The target is a DUF3090 family protein from Propionibacteriaceae, possibly a single domain of the full protein. Its binding site combines a helical surface, an adjacent exposed strand and nearby loops, and the binder is a 64-residue minibinder.

Target sequence: MELIHRYAFPDRFVSGAVGAPERRVFFVQTRQGSRMTNVVCERQQIRVLAEHISRVLAELEQMDRIFSEAETGRPRPLDVEPLDVPLDEDFRAGTMIITWLPETASLKIELFAPGVYRKMTEPDTLGDDDKVLQVVITLDQARDFIARTGRLLGTHNPSCPFCGQPIWPTGHFCPRSNGYRKPLIDFTE

Starting binder sequence: MAKVVGFHAIYIDDLNIFFRYYDNGEIEVIITGDDGKEYKKIFTKEELEKLEKNFKEVIKKIFR

Predicted starting complex, target first:
């Protein structure tokens, strides 16, 4: 049994959901070849994860550490495929941490089972159920994740016409339109 | 003007905490509430270490 599910630049890193709208179960799924980790998340956890990734990317673009998606000149196909099967829960997410890794220009995403993050300071308290996902993703994978999550969470999260990122109801930090801004576009369009 | 050199975004116990690290050694801590309002403060490393110590002492008294 593996406590830490580690992936570096996996084949797939996606959000998804199954079930009826009133009983929908959300997942963060990571796959490399036949190896796969399925982390069950609440709707709020998925949203916060995508919002934090979006914020980190926007800050990096404003600092000229990365090129915007629009500056690459190529549209990237959105992953619209269902979650891979089998869809067995490996653990349920608690604490989530995003770290910028400047040396490889990548993001480390860490999802901890509930209570595990606190136990990391006292490692002799870790048990068999204390699971962690650690995945390093490219900036393209990060952009794909937030685009997919925007579609997953709502039909009224339009894409920003300047940068292509989802516009959350609380707004977004747009790297192409003079930094931080409230939405320019009415969500009812 | 100080330059940003790093970030951590942490979601723990329903708290949204964003750390922004500056090249002058200062750390900006940003806590976002459920209503989307942000509380921000810039600390030196020494100030954060002192805050951690004092907070642990307060917690011990509250939960004794």
């Amino acid at each position: 049994m593996e406590l830490i599910h580690r992936y570096a630049f996996p084949d797939r890193f996606v959000s998804g959901a199954v079930g009826a709208p009133e009983r929908r179960v959300f997942f963060v799924q990571t796959r490399q070849g036949s190896r796969m980790t399925n982390v069950v998340c609440e709707r709020q956890q998925i949203r916060v994860l995508a919002e934090h990734i979006s914020r980190v990317l926007a800050e990096l673009e404003q600092m000229d550490r990365i090129f915007s998606e629009a500056e690459t000149g190529r549209p990237r196909p959105l992953d619209v495929e269902p979650l891979d099967v089998p869809l067995d829960e490996d653990f349920r997410a608690g604490t989530m941490i995003i770290t910028w890794l400047p040396e490889t220009a990548s993001l480390k995403i860490e999802l901890f089972a509930p209570g595990v993050y606190r136990k990391m300071t006292e490692p002799d308290t870790l048990g068999d159920d204390d699971k962690v996902l650690q995945v390093v993703i490219t900036l393209d994978q990060a952009r794909d994740f937030i685009a997919r999550t925007g579609r997953l969470l709502g039909t009224h999260n339009p894409s920003c016409p300047f940068c292509g990122q989802p516009i959350w109801p609380t707004g977004h930090f747009c790297p192409r339109s003079n930094g931080y801004r409230k939405p320019l576009i009415d969500f009812t369009e | 003007m100080a330059k940003v050199v790093g970030f951590h975004a942490i979601y723990i116990d329903d708290l949204n905490i964003f750390f922004r690290y500056y090249d002058n050694g200062e750390i900006e801590v940003i806590i976002t509430g459920d209503d989307g309002k942000e509380y921000k403060k810039i600390f030196t490393k020494e100030e954060l270490e002192k805050l951690e110590k004092n907070f642990k002492e307060v917690i011990k008294k509250i939960f004794r």

All structures and binding outcomes here are computed estimates, and none has been measured. Mutations always refer to the binder, and each design is compared with the working design, the best one up to that point.

## Design 1

Problem: Binder Ala9, in the first strand, touches target His52 and Ile98, pairing its backbone with the latter. Binder Phe18, in the second strand, rests against target Arg55 and Val56. What do A9M and F18L do?

Solution: Predicted affinity falls, and no reliable bound structure emerges. Leucine may cover the target helix less well than a ring, but the two effects cannot be separated. The starting binder remains the working design.

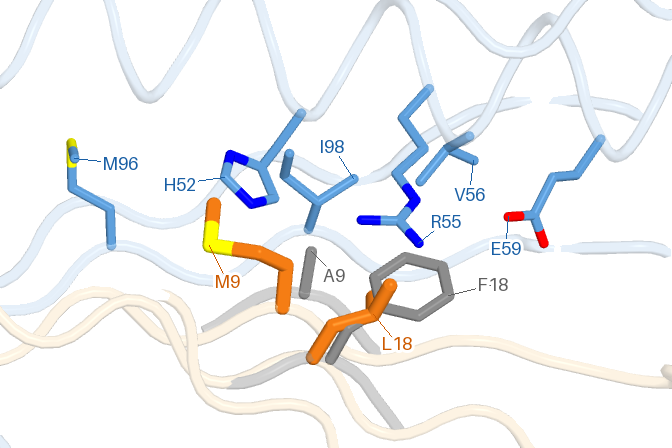
A9M and F18L near target His52, Arg55, Val56 and Ile98, with old side chains gray, new ones orange and target residues blue. Each close-up shows one of several predicted models, with close polar atoms joined by dashes; the text follows the consensus of the predictions, so the two can differ.

## Design 2

Problem: In the binder's first strand, Ile10 contacts target Ile97, while Tyr11 meets target Gln45, Val48 and Met96. How do I10V and Y11F fare alongside F18Y, at the ring facing target Arg55 and Val56?

Solution: The design comes out behind in the prediction and is dropped. Its placement is uncertain, leaving no contacts to explain why such conservative changes hurt.

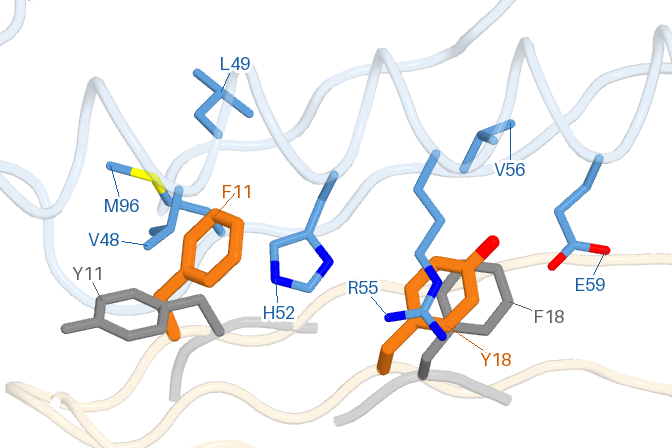
Y11F and F18Y near target Val48, Arg55, Val56 and Met96.

## Design 3

Problem: Binder Asn16, in the second strand, lies against target His52. Glu52, in the binder's helix, has no lasting target contact. What follows from N16S and E52D?

Solution: The calculation favors the pair, and both enter the working design. Ser16 hydrogen-bonds to target His52, while binder Asp52 makes no consistent contact. A short hydroxyl side chain plausibly suits the histidine, though its contribution is not isolated.

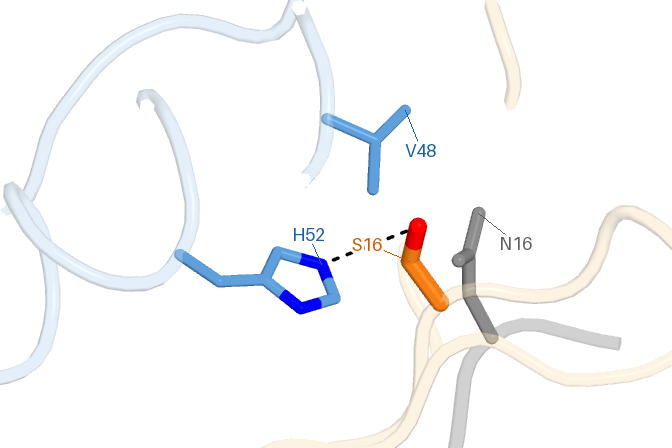
N16S near target Val48 and His52.

## Design 4

Problem: Binder Phe18 now lies across target Arg55 and Glu59, and binder loop residue Asp34 has no regular partner. What is the effect of F18A with D34S?

Solution: The pair is predicted to be very harmful and is discarded. No dependable complex is modelled. Alanine probably leaves bare the long target side chains that the ring covered.

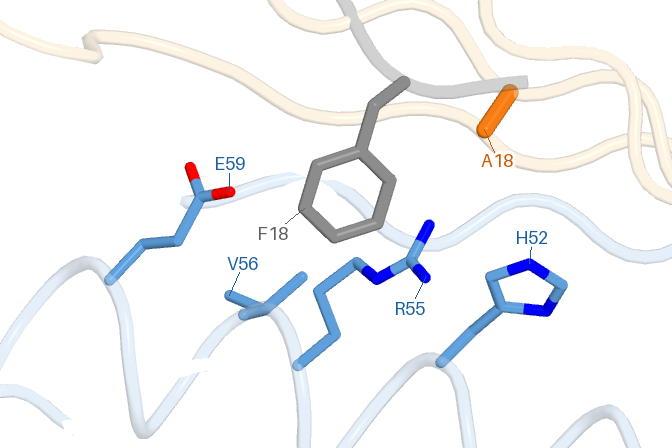
F18A near target Arg55, Val56 and Glu59.

## Design 5

Problem: Phe7, in the binder's first strand, nestles among target Glu59, Leu60, Met63 and Trp100. Binder Ala9 faces target His52 and Ile98, and binder Phe18 faces target Arg55 and Glu59. How do F7H, A9N and F18H perform?

Solution: Predicted affinity falls sharply, with no convincing placement, so none is kept. All three add polarity, and burying polar groups without partners is a likely cost.

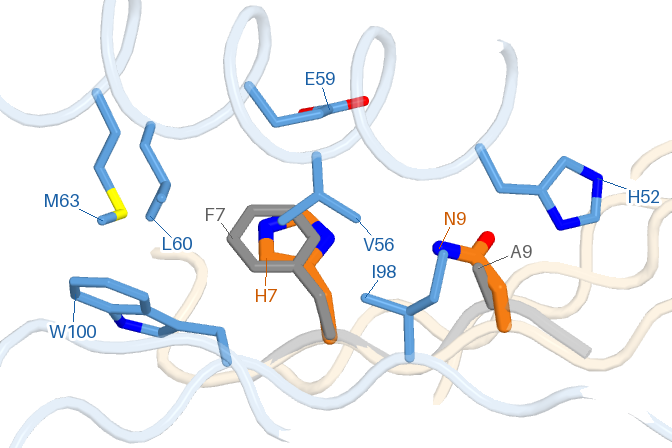
F7H and A9N, overlaid on the earlier design's pose, near target His52, Leu60, Met63, Ile98 and Trp100.

## Design 6

Problem: Binder Phe7 occupies the patch around target Leu60 and Trp100, and binder Ala9 sits by target His52 and Ile98. What about F7I with A9R?

Solution: This design is strongly disfavored by the calculation and set aside, its binding mode unresolved. Arginine may bring unwelcome charge beside Ile98, and isoleucine's branching near the backbone may fit poorly.

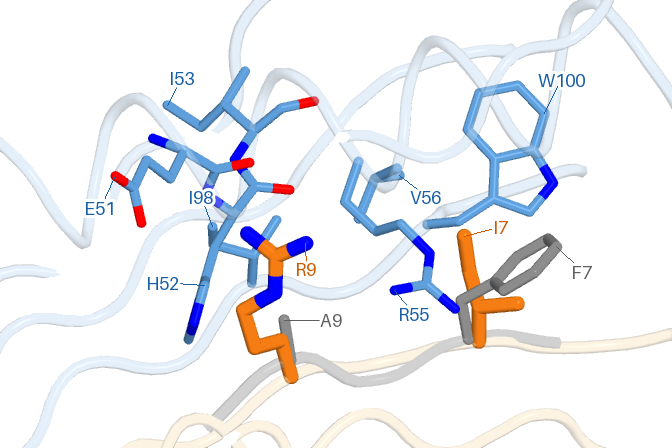
F7I and A9R, overlaid on the earlier design's pose, near target His52, Arg55, Ile98 and Trp100.

## Design 7

Problem: Binder Ser16 hydrogen-bonds to target His52, and binder Phe18 covers target Arg55 and Glu59. How do S16H and F18W compare?

Solution: They come out behind in the prediction and are not retained. His16 keeps the hydrogen bond and reaches target Val48, and Trp18 adds target Val56. However, binder Glu38 loses its salt bridge to target Arg55, so the extra bulk may disturb a useful charge pair.

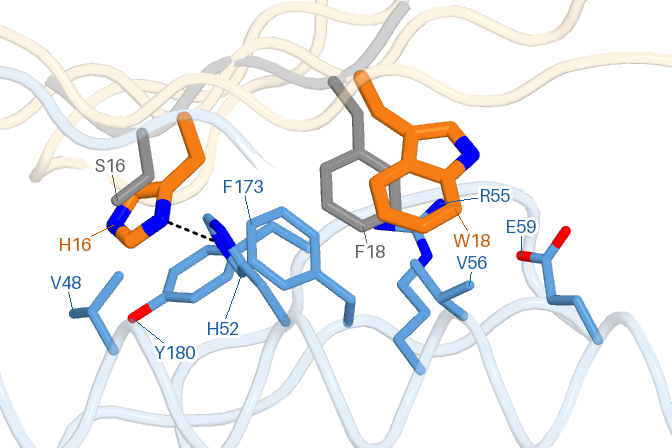
S16H and F18W near target Val48, His52, Arg55, Val56 and Glu59.

## Design 8

Problem: Binder Tyr11 now hydrogen-bonds to target Gln44 and leans on Val48 and Met96. In the binder's fourth strand, Gly36 grazes target Thr170 and Glu38 pairs with target Arg55. What do Y11K, G36Y and E38Q do?

Solution: Predicted affinity drops steeply, and the working design stands. No trustworthy complex results. Losing both an aromatic contact and a salt bridge could explain this, as could replacing a flexible glycine.

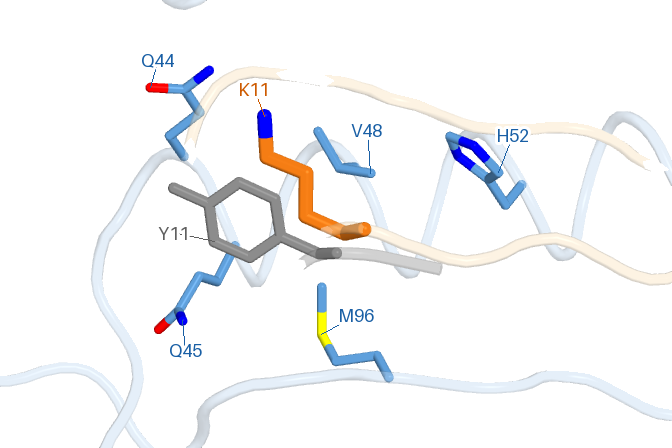
Y11K near target Gln44, Val48 and Met96.

## Design 9

Problem: Binder Ser16 bonds to target His52, while binder Gly36 only brushes target Thr170. What happens with S16Q and G36V?

Solution: The pair falls far behind in the prediction and is dropped, with no settled placement. Glutamine may be too long to reproduce serine's bond, or valine may strain the backbone at the glycine position.

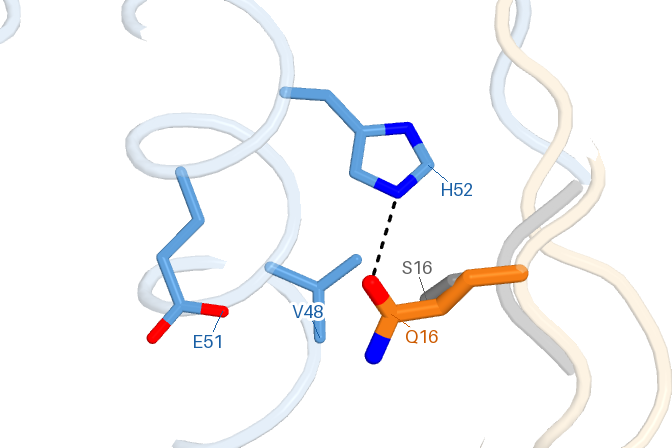
S16Q near target Val48, Glu51 and His52.

## Design 10

Problem: Binder Phe7 contacts target Glu59, Leu60, Met63 and Trp100, and binder Ala9 contacts target His52 and Ile98. Leu48, in the binder's helix, has no stable target contact. How do F7L, A9M and L48F fare?

Solution: The combination is predicted to be helpful and becomes the working design. The binder shifts, and Leu7 touches target Leu60 and Trp100 while pairing backbones with Trp100. Met9 additionally reaches target Arg55, binder Val4 gains a backbone hydrogen bond to target Arg65, and Phe48 remains unengaged.

Longer strand pairing is a plausible benefit. A9M also appeared in Design 1, so the setback there may reflect F18L or the different surroundings.

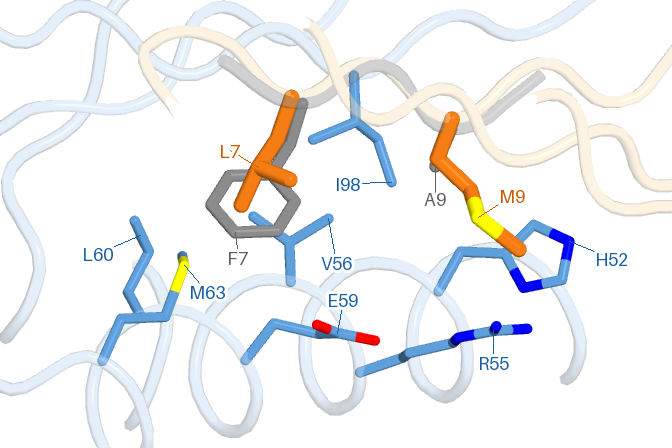
F7L and A9M near target His52, Arg55, Leu60 and Ile98.

## Design 11

Problem: Binder Tyr11 engages target Gln44, Val48 and Met96. Arg20, in the binder's second strand, forms a salt bridge with target Glu59 but lies near the similarly charged Arg55. Third-strand Val29 has no persistent contact. What follows from Y11T, R20Y and V29I?

Solution: The calculation strongly disfavors the set, which yields no credible complex and is discarded. Threonine probably lacks tyrosine's reach, and removing Arg20 sacrifices an attraction along with a repulsion.

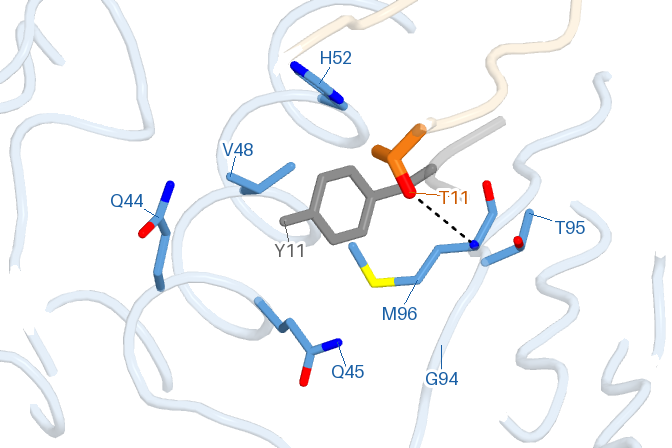
Y11T near target Gln44, Val48 and Met96.

## Design 12

Problem: His8, in the binder's first strand, touches and hydrogen-bonds to target Thr99. Binder Phe18 rests on target Arg55 and Glu59. What do H8N and F18D do?

Solution: Predicted affinity falls, so neither is kept. In a shifted pose, Asn8 touches target Thr99 and Met120 but lacks the hydrogen bond. Asp18 forms a salt bridge with target Arg55, and binder Arg20 no longer lies close to that arginine. The improved charge arrangement apparently cannot offset the lost ring and hydrogen bond.

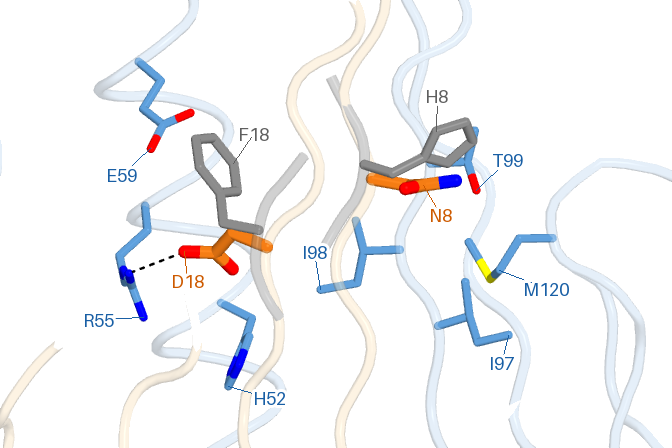
H8N and F18D near target Arg55, Glu59, Thr99 and Met120.

## Design 13

Problem: Binder Ile10 lies against target Ile97. Neither second-strand Leu15 nor helical Lys53 of the binder holds a target contact. How do I10L, L15I and K53Q perform?

Solution: They come out ahead in the prediction and are carried forward. The binder repositions, with Leu10 touching target Ile97 and Met120. Ile15 skims target Asn178 and Arg181, and Gln53 skims target Lys119.

Binder His8 and Phe19 also reach Met120, and binder Met9 meets target Val56, although binder Ile12 leaves target Thr95. Better burial of the nonpolar Met120 may account for the gain.

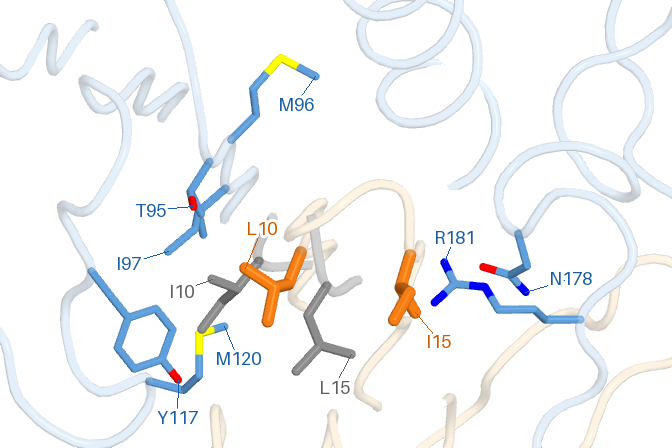
I10L and L15I near target Ile97, Met120, Asn178 and Arg181.

## Design 14

Problem: Binder His8 hydrogen-bonds to target Thr99 and touches Met120. Binder Asp34 now bonds to the backbone of target Tyr180 and Arg181, and helical binder Phe55 grazes target Tyr117. What is the effect of H8D, D34K and F55I?

Solution: Predicted affinity rises, and all three join the working design. As the pose shifts, Asp8 preserves the histidine's contacts, including the bond that Asn8 lacked, and Ile55 settles against target Tyr117.

Lys34 gives up the loop contacts, binder Met9 leaves target Val56, and binder Val29 and Ile31 leave target Phe187. Given these losses, the contacts do not clearly explain the improvement.

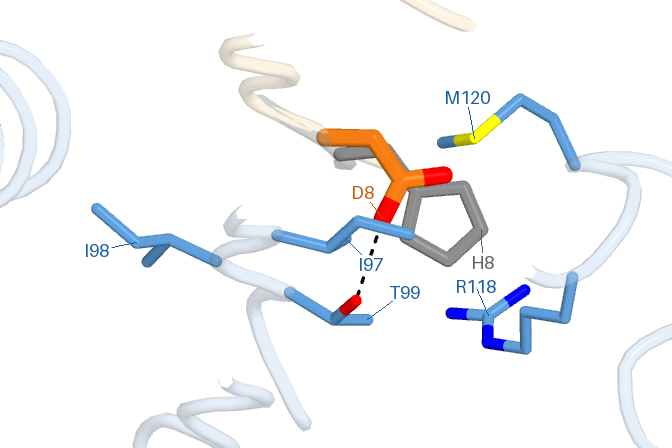
H8D near target Thr99, Arg118 and Met120.

## Design 15

Problem: Neither Ala2, in the binder's opening loop, nor Leu51, in its helix, consistently touches the target. What do A2P and L51F do?

Solution: The pair is favored by the calculation and retained. Neither new residue forms a steady contact, though binder Met9 registers contact with target Arg55 again. The effect may be indirect, through a stiffer terminus or altered packing within the binder.

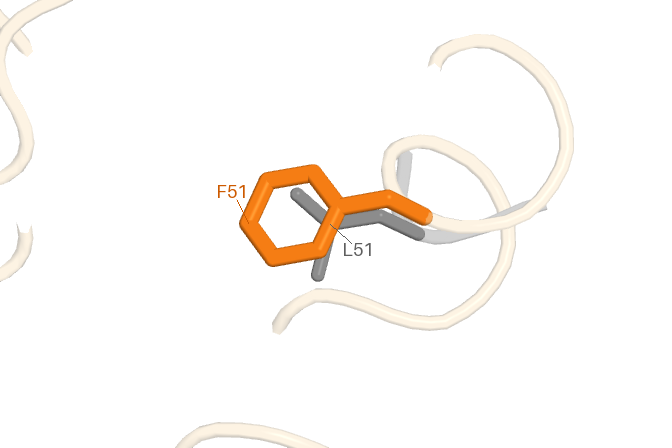
L51F, with no target residue close enough to be drawn.

## Design 16

Problem: Binder loop residue Asp14 lightly touches target Gln44, and helical binder Lys50 has no regular partner. How do D14N and K50E fare?

Solution: They are predicted to be harmless but bring no clear gain, so the working design stays. Asn14 still just brushes target Gln44 and Glu50 remains unengaged, which suggests that these charges matter little to the interface.

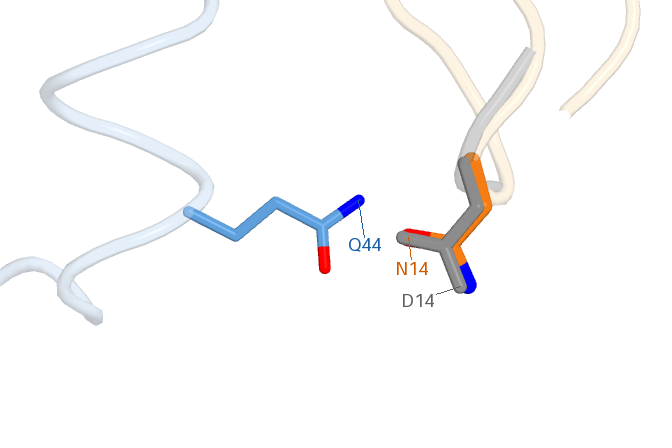
D14N near target Gln44.

## The resulting binder

Design 15 is the best overall, combining the mutations of Designs 3, 10, 13, 14 and 15. It comes out far ahead of the starting binder in the prediction, with a confidently modelled interface.

Final binder sequence: MPKVVGLDMLYIDDISIFFRYYDNGEIEVIITGKDGKEYKKIFTKEEFEKFDQNIKEVIKKIFR

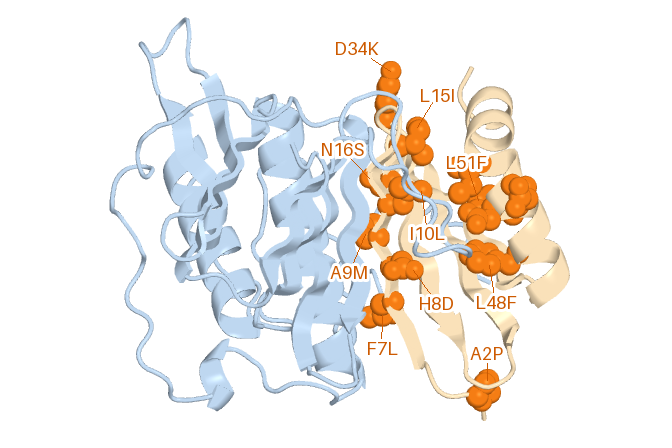
The whole final complex, with the target pale blue, the binder pale orange and side chains that differ from the start as orange spheres.

## What this target wants

The predictions favor a binder strand paired with the backbone of target Met96, Ile98 and Trp100. Along it, binder Leu7, Met9, Leu10 and Ile12 supply nonpolar contact with target Leu60, Ile98, Ile97 and Tyr117, respectively. Binder Asp8 hydrogen-bonds to target Thr99, and binder Tyr11 combines a ring against target Val48 and Met96 with a bond to Gln44.

Facing the target helix, the favored designs keep a small hydrogen-bonding serine at binder position 16, phenylalanine at 18 and an arginine at 20 paired with target Glu59. In the final model, binder Phe19 also covers target Met120, while binder Phe48 and Asp52, initially unengaged, meet the loop around target Thr121, with Asp52 supplying hydrogen bonds.

The predictions argue against replacing binder Tyr11, Phe18 or Gly36, enlarging Ser16, or putting polar side chains at positions 7 and 9. Every design changes several residues at once, so these preferences are inferences from combinations.